# Antibody Fv designs against a DUF4333 protein

The target is a DUF4333 domain-containing protein from Parafrankia, possibly a single domain of it.

Target sequence: MASVSACSGSVSIGGPDAVAEPELEQRVATALAEQMNQPVPNIDCPGNLAAEVDASIQCVLSVTGDTTRYPVDVRVTSVNGDDDVRFSAQVGTTPLPTDG

Starting Fv, with heavy (HC) and light (LC) chains each numbered sequentially: VH: QVQLLESGGKLVKPGGSLRLSCAASGFTFSKHHMIWIRQAPGKGLEWISYISKNGFLTIYADSLMGRFTISRDNAKNSLYLQMNSLRTEDTAVYYCARIETDTVSGGPVFSYIEHWGQGTLVTVSS VL: DIVMTQSPLSLPVTPGEPASISCRSSQSLVGSLGITLLEWYLQKPGQSPQLLIYLASNRASGVPDRFSGSGSGTDFTLKISRVEAEDAGVYYCMQNYRFSFTFGGGTKVEIK

All structures and changes in binding described here come from computation, not from experiment.

## HC Y50I/T58V/F110I and LC R98L

Together, HC Y50I/T58V/F110I and LC R98L are predicted to stabilize the complex. The starting Fv has no reliable modelled position on the target, whereas this design adopts a defined one.

In CDR-H2, HC I50 rests against Q35 and M36 of a target helix and hydrogen-bonds to Q35 through its backbone. HC V58 lies against target S88 and forms main-chain hydrogen bonds with F87 and A89, as neighboring β-strands do. LC L98, in CDR-L3, meets the ring of target Y70, while HC I110, in CDR-H3, only grazes target N37. Valine suits an extended backbone and leucine suits an aromatic neighbor, but no single mutation can be credited. All four are carried forward.

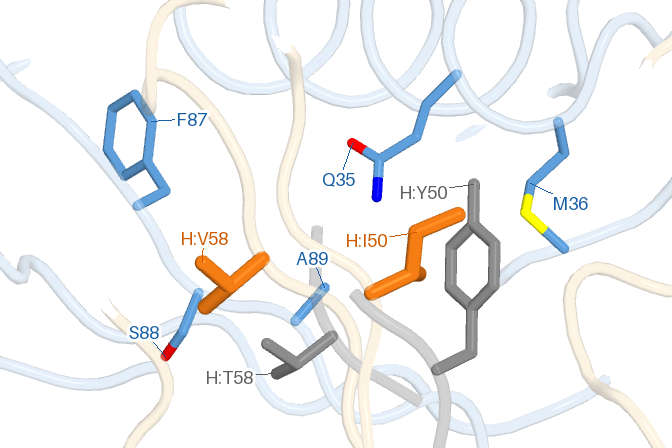
HC T58V and Y50I near target Q35, M36 and F87 to A89, with old side chains in gray, new ones in orange and target residues in blue. Dashes in these pictures mark polar contacts in a single prediction; the discussion ignores those that don't recur across predictions.

## HC N54K

HC N54K gives a poorer predicted binder. In the best design so far, the backbone of this CDR-H2 asparagine hydrogen-bonds to target R86. With lysine, the Fv can no longer be placed reliably. A positive charge near the arginine is a plausible cause, and asparagine is retained.

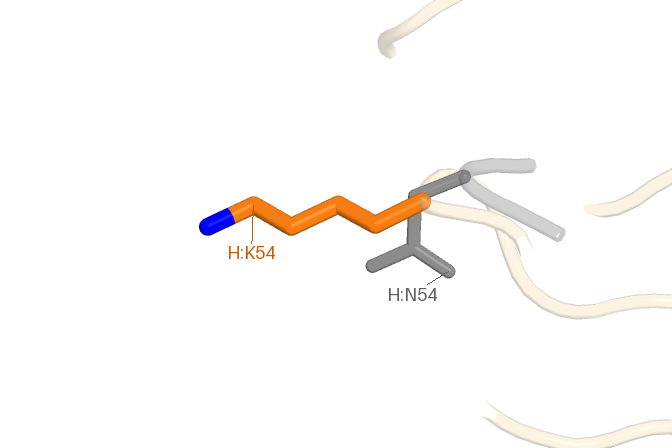
HC N54K, with no target residue near enough to be drawn.

## HC I51L/V109W/S111A and LC L37I

Combining HC I51L/V109W/S111A with LC L37I leaves predicted binding about the same. HC position 51, in CDR-H2, brushes target Q35 with either side chain. In CDR-H3, W109 keeps the valine's contact with target N37 but loses its backbone hydrogen bond, and A111 skims only N37, where serine also reached Q35 and M36. In CDR-L1, LC I37 touches target Q38 more lightly than leucine did.

Elsewhere, HC T101 gains contact with target N37, while the HC N54 bond to R86 and the contacts of HC L57 with S88 and LC L33 with P39 disappear. Gains and losses may offset each other. None of these mutations is kept.

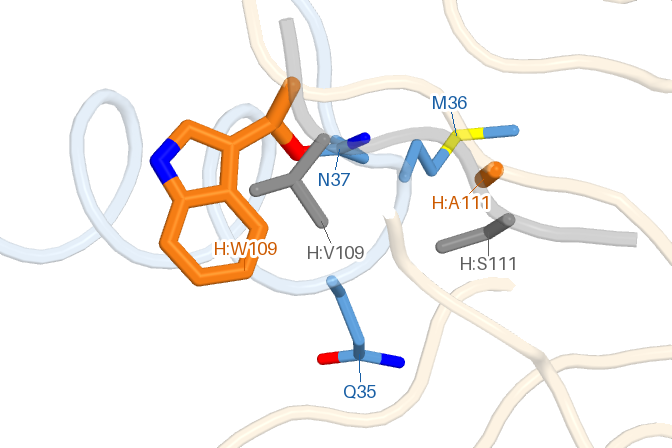
HC V109W and S111A beside target Q35, M36 and N37.

## HC S111I

On its own, HC S111I is computed to be favorable. The small, polar serine in CDR-H3 makes only glancing contact with target Q35, M36 and N37. Isoleucine sits firmly against Q35 and M36, and HC D62 also comes into contact with target T93.

The larger hydrophobic side chain probably covers the methionine and the nonpolar stem of the glutamine, which serine and alanine are too short to do well. This becomes the best design so far.

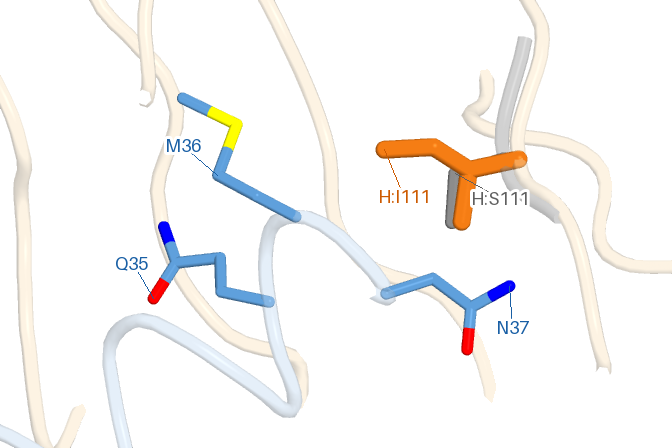
HC S111I with target Q35, M36 and N37.

## LC S32T

LC S32T is expected to make a much weaker binder. The CDR-L1 serine lies at the margin of the interface, just reaching target P39, yet with threonine the model finds no dependable binding arrangement. So light a contact does not explain so large an effect from an added methyl group. Serine stays.

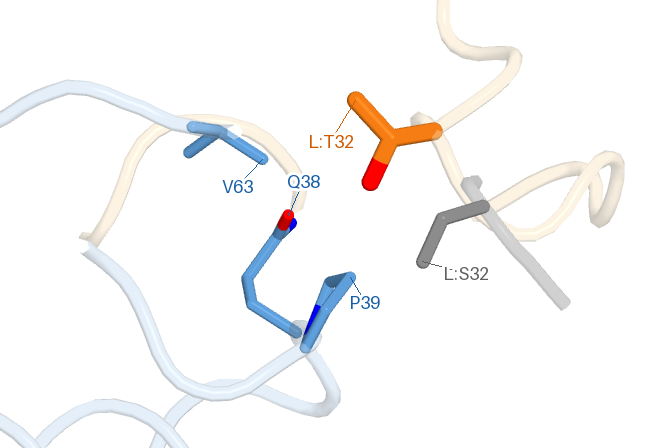
LC S32T near target Q38, P39 and V63.

## HC S52T/G55H/F56E/L57N

The CDR-H2 combination HC S52T/G55H/F56E/L57N is predicted to destabilize the complex severely, and it leaves the Fv without a settled position. Beforehand, HC S52 touches target Q35 and HC G55 lies just within reach of R86. HC F56 contacts target R27, A31 and F87 and pairs its backbone with F87, while HC L57 nestles among A31, L32, F87 and S88.

These last two side chains bridge the target's helix and strand across a largely nonpolar surface. Glutamate and asparagine would be costly to bury there, though the other two mutations may contribute as well. The set is discarded.

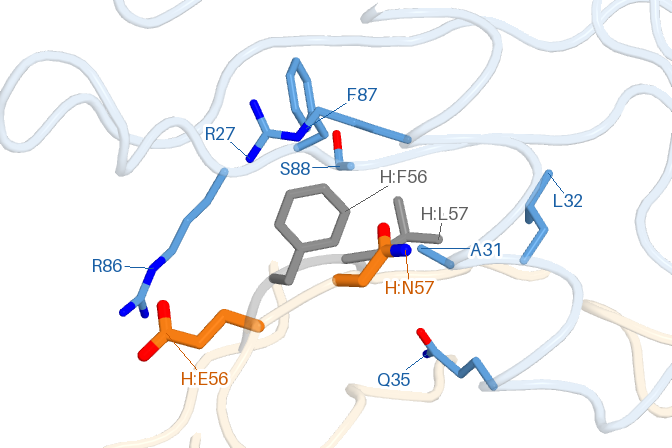
HC L57N and F56E laid onto the earlier design's pose, with target R27, A31, L32, Q35 and R86 to S88.

## HC L57I and LC S32L/Y97S/L98Q

A far poorer predicted binder results from HC L57I with LC S32L/Y97S/L98Q. HC I57 keeps the leucine's contact with target A31 but gives up L32, F87 and S88. LC Q98 leaves target Y70 and only brushes Q38. LC S97 preserves the tyrosine's backbone hydrogen bond to Q38, and LC L32 makes fuller contact with target P39 than serine did.

The hydrogen bonds from HC Y60 to target A89 and from HC D62 to Q90 also vanish, as does the contact of LC D1 with T93. The Fv appears to loosen along the target strand, although the responsible mutation cannot be singled out. The best design so far is unchanged.

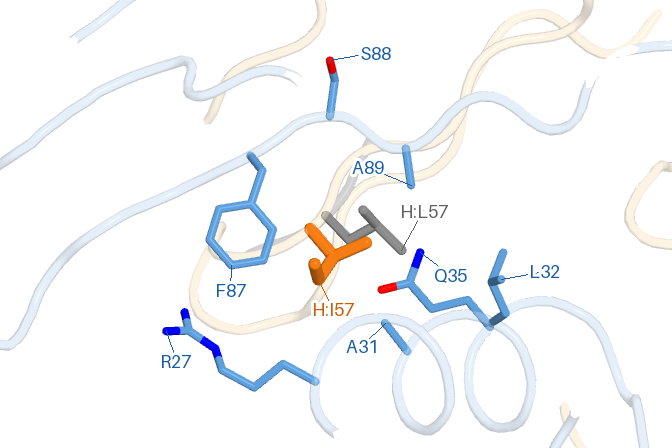
HC L57I among target R27, A31, L32, Q35 and F87 to A89.

## HC L57R

HC L57R is computed to be highly unfavorable. The leucine's contacts with target A31, L32, F87 and S88 give way to an uncertain placement of the whole Fv. Arginine is longer and needs polar partners for its charge, which this mostly hydrophobic site is unlikely to supply. Leucine remains.

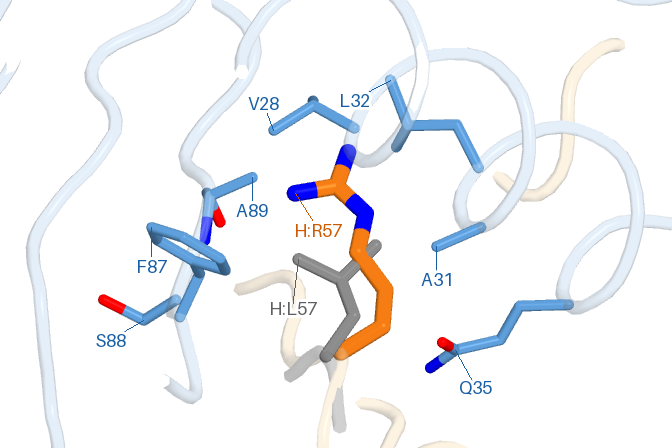
HC L57R laid onto the earlier design's pose, near target V28, A31, L32, Q35 and F87 to A89.

## LC L37F

With LC L37F, the Fv is expected to be a far weaker binder. This CDR-L1 leucine has only slight contact with target Q38, and the phenylalanine design has no well-defined docking geometry. Isoleucine was tolerated here alongside other mutations, so the ring may be too bulky for its surroundings, but the contacts do not establish that. The mutation is dropped.

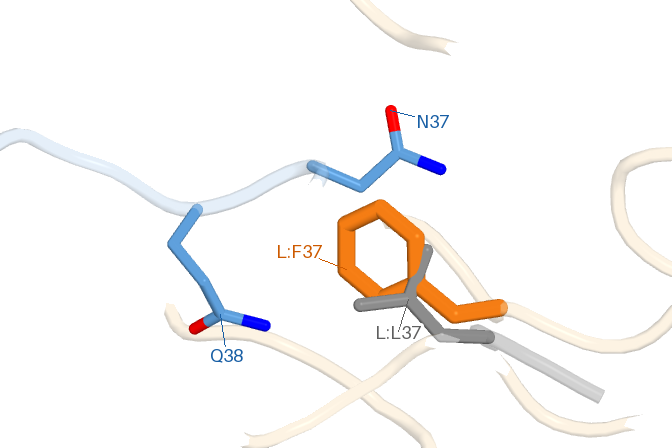
LC L37F beside target N37 and Q38.

## HC F56Y

The prediction for HC F56Y is a sharply destabilized complex. Phenylalanine lies against target R27, A31 and F87, with its main chain bonded to F87, whereas the tyrosine design cannot be positioned with confidence. The two differ by only a hydroxyl group, which may lack room or a hydrogen-bonding partner. That would fit the loss seen in the design containing glutamate here. Phenylalanine is kept.

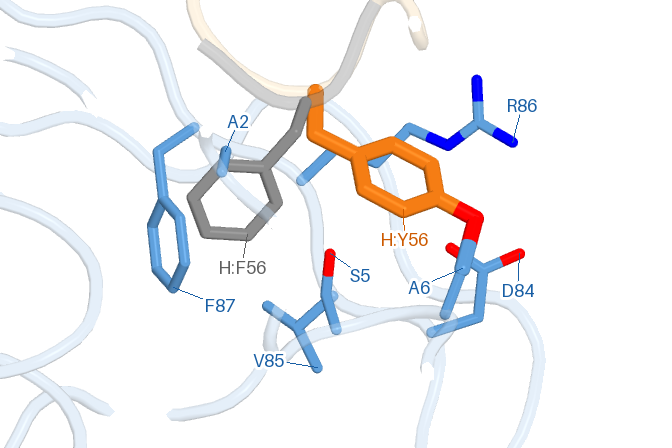
HC F56Y with target A2, S5, A6 and D84 to F87.

## HC I59V

HC I59V makes little difference to predicted binding. Isoleucine at this CDR-H2 position reaches target L32, Q35 and M36, while the shorter valine retains only M36. A salt bridge appears between HC K53 and target E34 and may compensate for the smaller hydrophobic contact. With no clear gain, isoleucine stays.

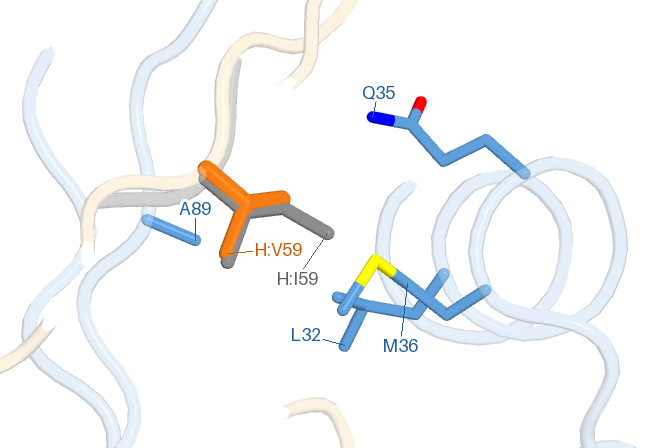
HC I59V near target L32, Q35, M36 and A89.

## HC F56P/V58P and LC F99G/S100N

HC F56P/V58P with LC F99G/S100N yields a much poorer predicted binder, for which no consistent complex emerges. HC F56 and V58 both pair with the target strand through their main chains. Proline has no amide hydrogen to donate and fits poorly in a β-strand.

In CDR-L3, LC F99 occupies a broad site formed by target L32, M36, Q38, P41, L61 and V91, which glycine would leave empty. LC S100 merely skims M36. Either broken strand pairing or the missing ring could account for the result, and this design cannot separate them. It is not carried forward.

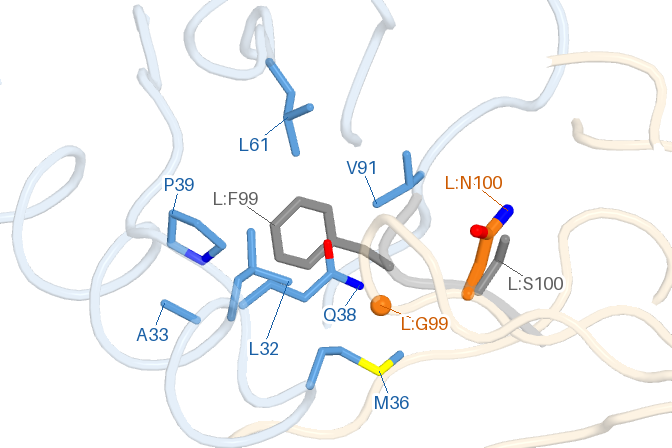
LC F99G and S100N laid onto the earlier design's pose, with target L32, A33, M36, Q38, P39, L61 and V91.

## HC I50P

HC I50P is predicted to destabilize the complex greatly. In the best design so far, I50 touches target Q35 and M36 only lightly, yet proline leaves the binding mode unresolved. Position 50 lies in the antibody strand leading into the CDR-H2 loop, so proline may distort the support for the residues that follow. Isoleucine is retained.

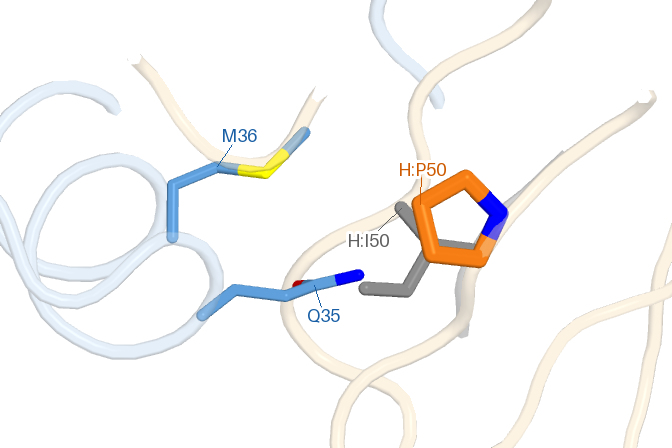
HC I50P laid onto the earlier design's pose, beside target Q35 and M36.

## HC H33S/L57I/V58T and LC L98G

The design carrying HC H33S/L57I/V58T and LC L98G is expected to be a weaker binder. In CDR-H1, HC S33 replaces the histidine's side-on contact with target Q35 with a hydrogen bond to its backbone. HC I57 keeps target A31 and L32 but exchanges F87 and S88 for M36. HC T58 pairs with target A89 and V91 instead of F87 and A89, so the strand pairing slips by two residues.

HC Y60 gains target Q90, but HC W47 loses M36 and HC I59 loses L32 and Q35. LC G98 has no lasting contact to replace that of leucine with target Y70. The shifted arrangement seems to bury nonpolar surface less well, and these mutations are set aside.

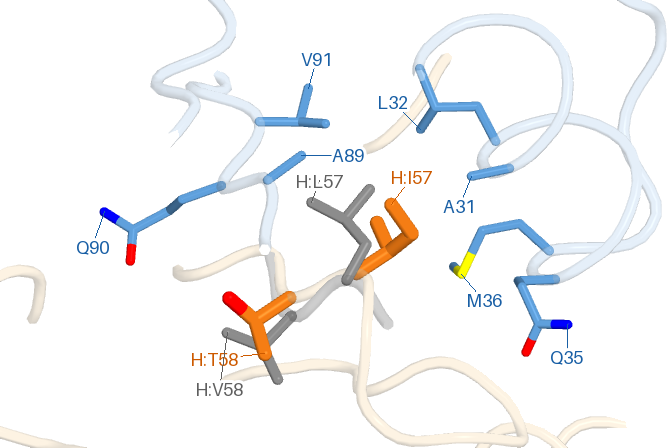
HC L57I and V58T, with the old binder laid onto the new pose, near target A31, L32, Q35, M36 and A89 to V91.

## HC I50F/I59A and LC Y97R/S100K

HC I50F/I59A with LC Y97R/S100K is computed to be strongly unfavorable, and the Fv loses its defined placement. HC I50 and LC S100 previously made light contact around target M36, HC I59 covered L32, Q35 and M36, and the LC Y97 backbone bonded to Q38.

The mutations add a bulky ring, trim a hydrophobic side chain and bring positive charge close to the methionine. Any of these could disturb the fit, and none is adopted.

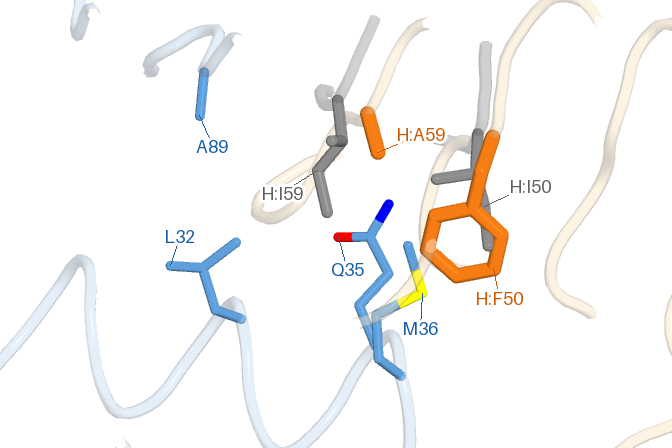
HC I59A and I50F laid onto the earlier design's pose, with target L32, Q35, M36 and A89.

## HC N54D

HC N54D produces a better predicted binder. In the best design so far, the asparagine only grazes target R86, and aspartate restores the backbone hydrogen bond to it. Farther away, LC Q27 gains a hydrogen bond to target Y70 and LC Y97 meets V63, while HC W47 loses contact with M36.

Aspartate helps where lysine hurt, which suggests that a negative charge suits the neighborhood of R86, although no direct salt bridge is modelled. The mutation is carried forward.

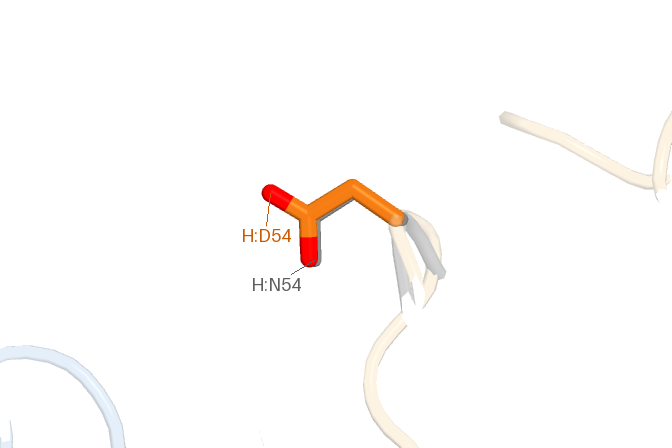
HC N54D, with no target residue close enough to be shown.

## HC L57I

Introduced alone, HC L57I is expected to give a much weaker binder. Isoleucine keeps target A31 and L32 but trades F87 and S88 for Q35, and the Fv shifts. HC F56 now touches target S88 and pairs with A89 instead of F87, HC V58 reaches Q90, and HC I50 loses both its contact and its hydrogen bond with Q35.

All three designs containing I57 lose its contact with F87 and S88, and this one isolates the mutation. Isoleucine branches closer to the backbone than leucine does, and probably cannot span helix and strand in the same way. Leucine is kept.

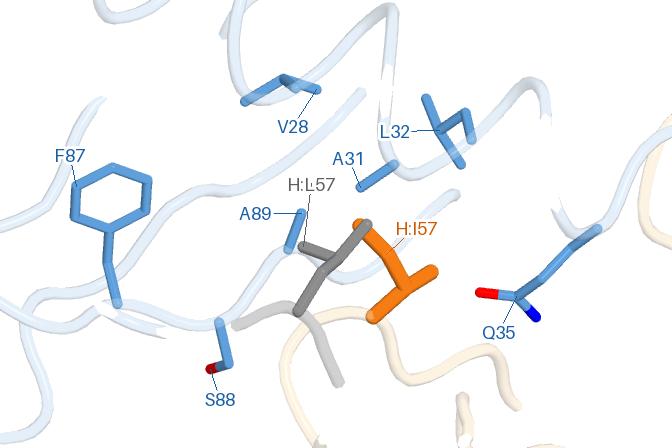
HC L57I with target V28, A31, L32, Q35 and F87 to A89.

## The resulting Fv

The best design overall carries HC Y50I/N54D/T58V/F110I/S111I and LC R98L. It is a far better predicted binder than the starting Fv, and its interface is modelled with moderate confidence.

Final sequence: VH: QVQLLESGGKLVKPGGSLRLSCAASGFTFSKHHMIWIRQAPGKGLEWISIISKDGFLVIYADSLMGRFTISRDNAKNSLYLQMNSLRTEDTAVYYCARIETDTVSGGPVIIYIEHWGQGTLVTVSS VL: DIVMTQSPLSLPVTPGEPASISCRSSQSLVGSLGITLLEWYLQKPGQSPQLLIYLASNRASGVPDRFSGSGSGTDFTLKISRVEAEDAGVYYCMQNYLFSFTFGGGTKVEIK

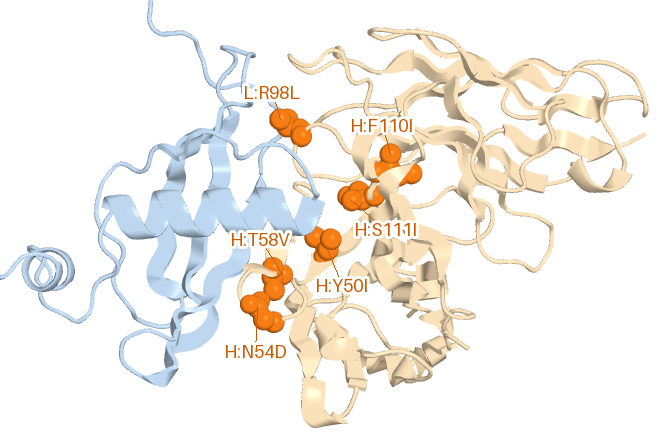
The whole complex, with the target in pale blue, the binder in pale orange and side chains that differ from the start as orange spheres.

## What the target wants from a binder

The predictions favor an extended CDR-H2 that pairs with the target strand, with HC F56, V58 and Y60 bonding to the main chain of F87 and A89. They are particular about side-chain shape between that strand and the helix: phenylalanine at HC 56 and leucine at HC 57, where even tyrosine and isoleucine, respectively, are strongly disfavored. An acidic residue is preferred at HC 54, near target R86.

Around target L32, Q35 and M36, the models favor hydrophobic cover from isoleucines at HC 50, 59 and 111, with valine tolerated at 59. LC F99 fills the adjoining nonpolar site and LC L98 meets target Y70, though neither was varied alone.

The predictions argue against positive charge at HC 54 or 57, proline at HC 50 or in the paired strand, and mutations that shift the strand pairing. They also disfavor threonine at LC 32 and phenylalanine at LC 37, so a residue with little target contact is not necessarily free to change.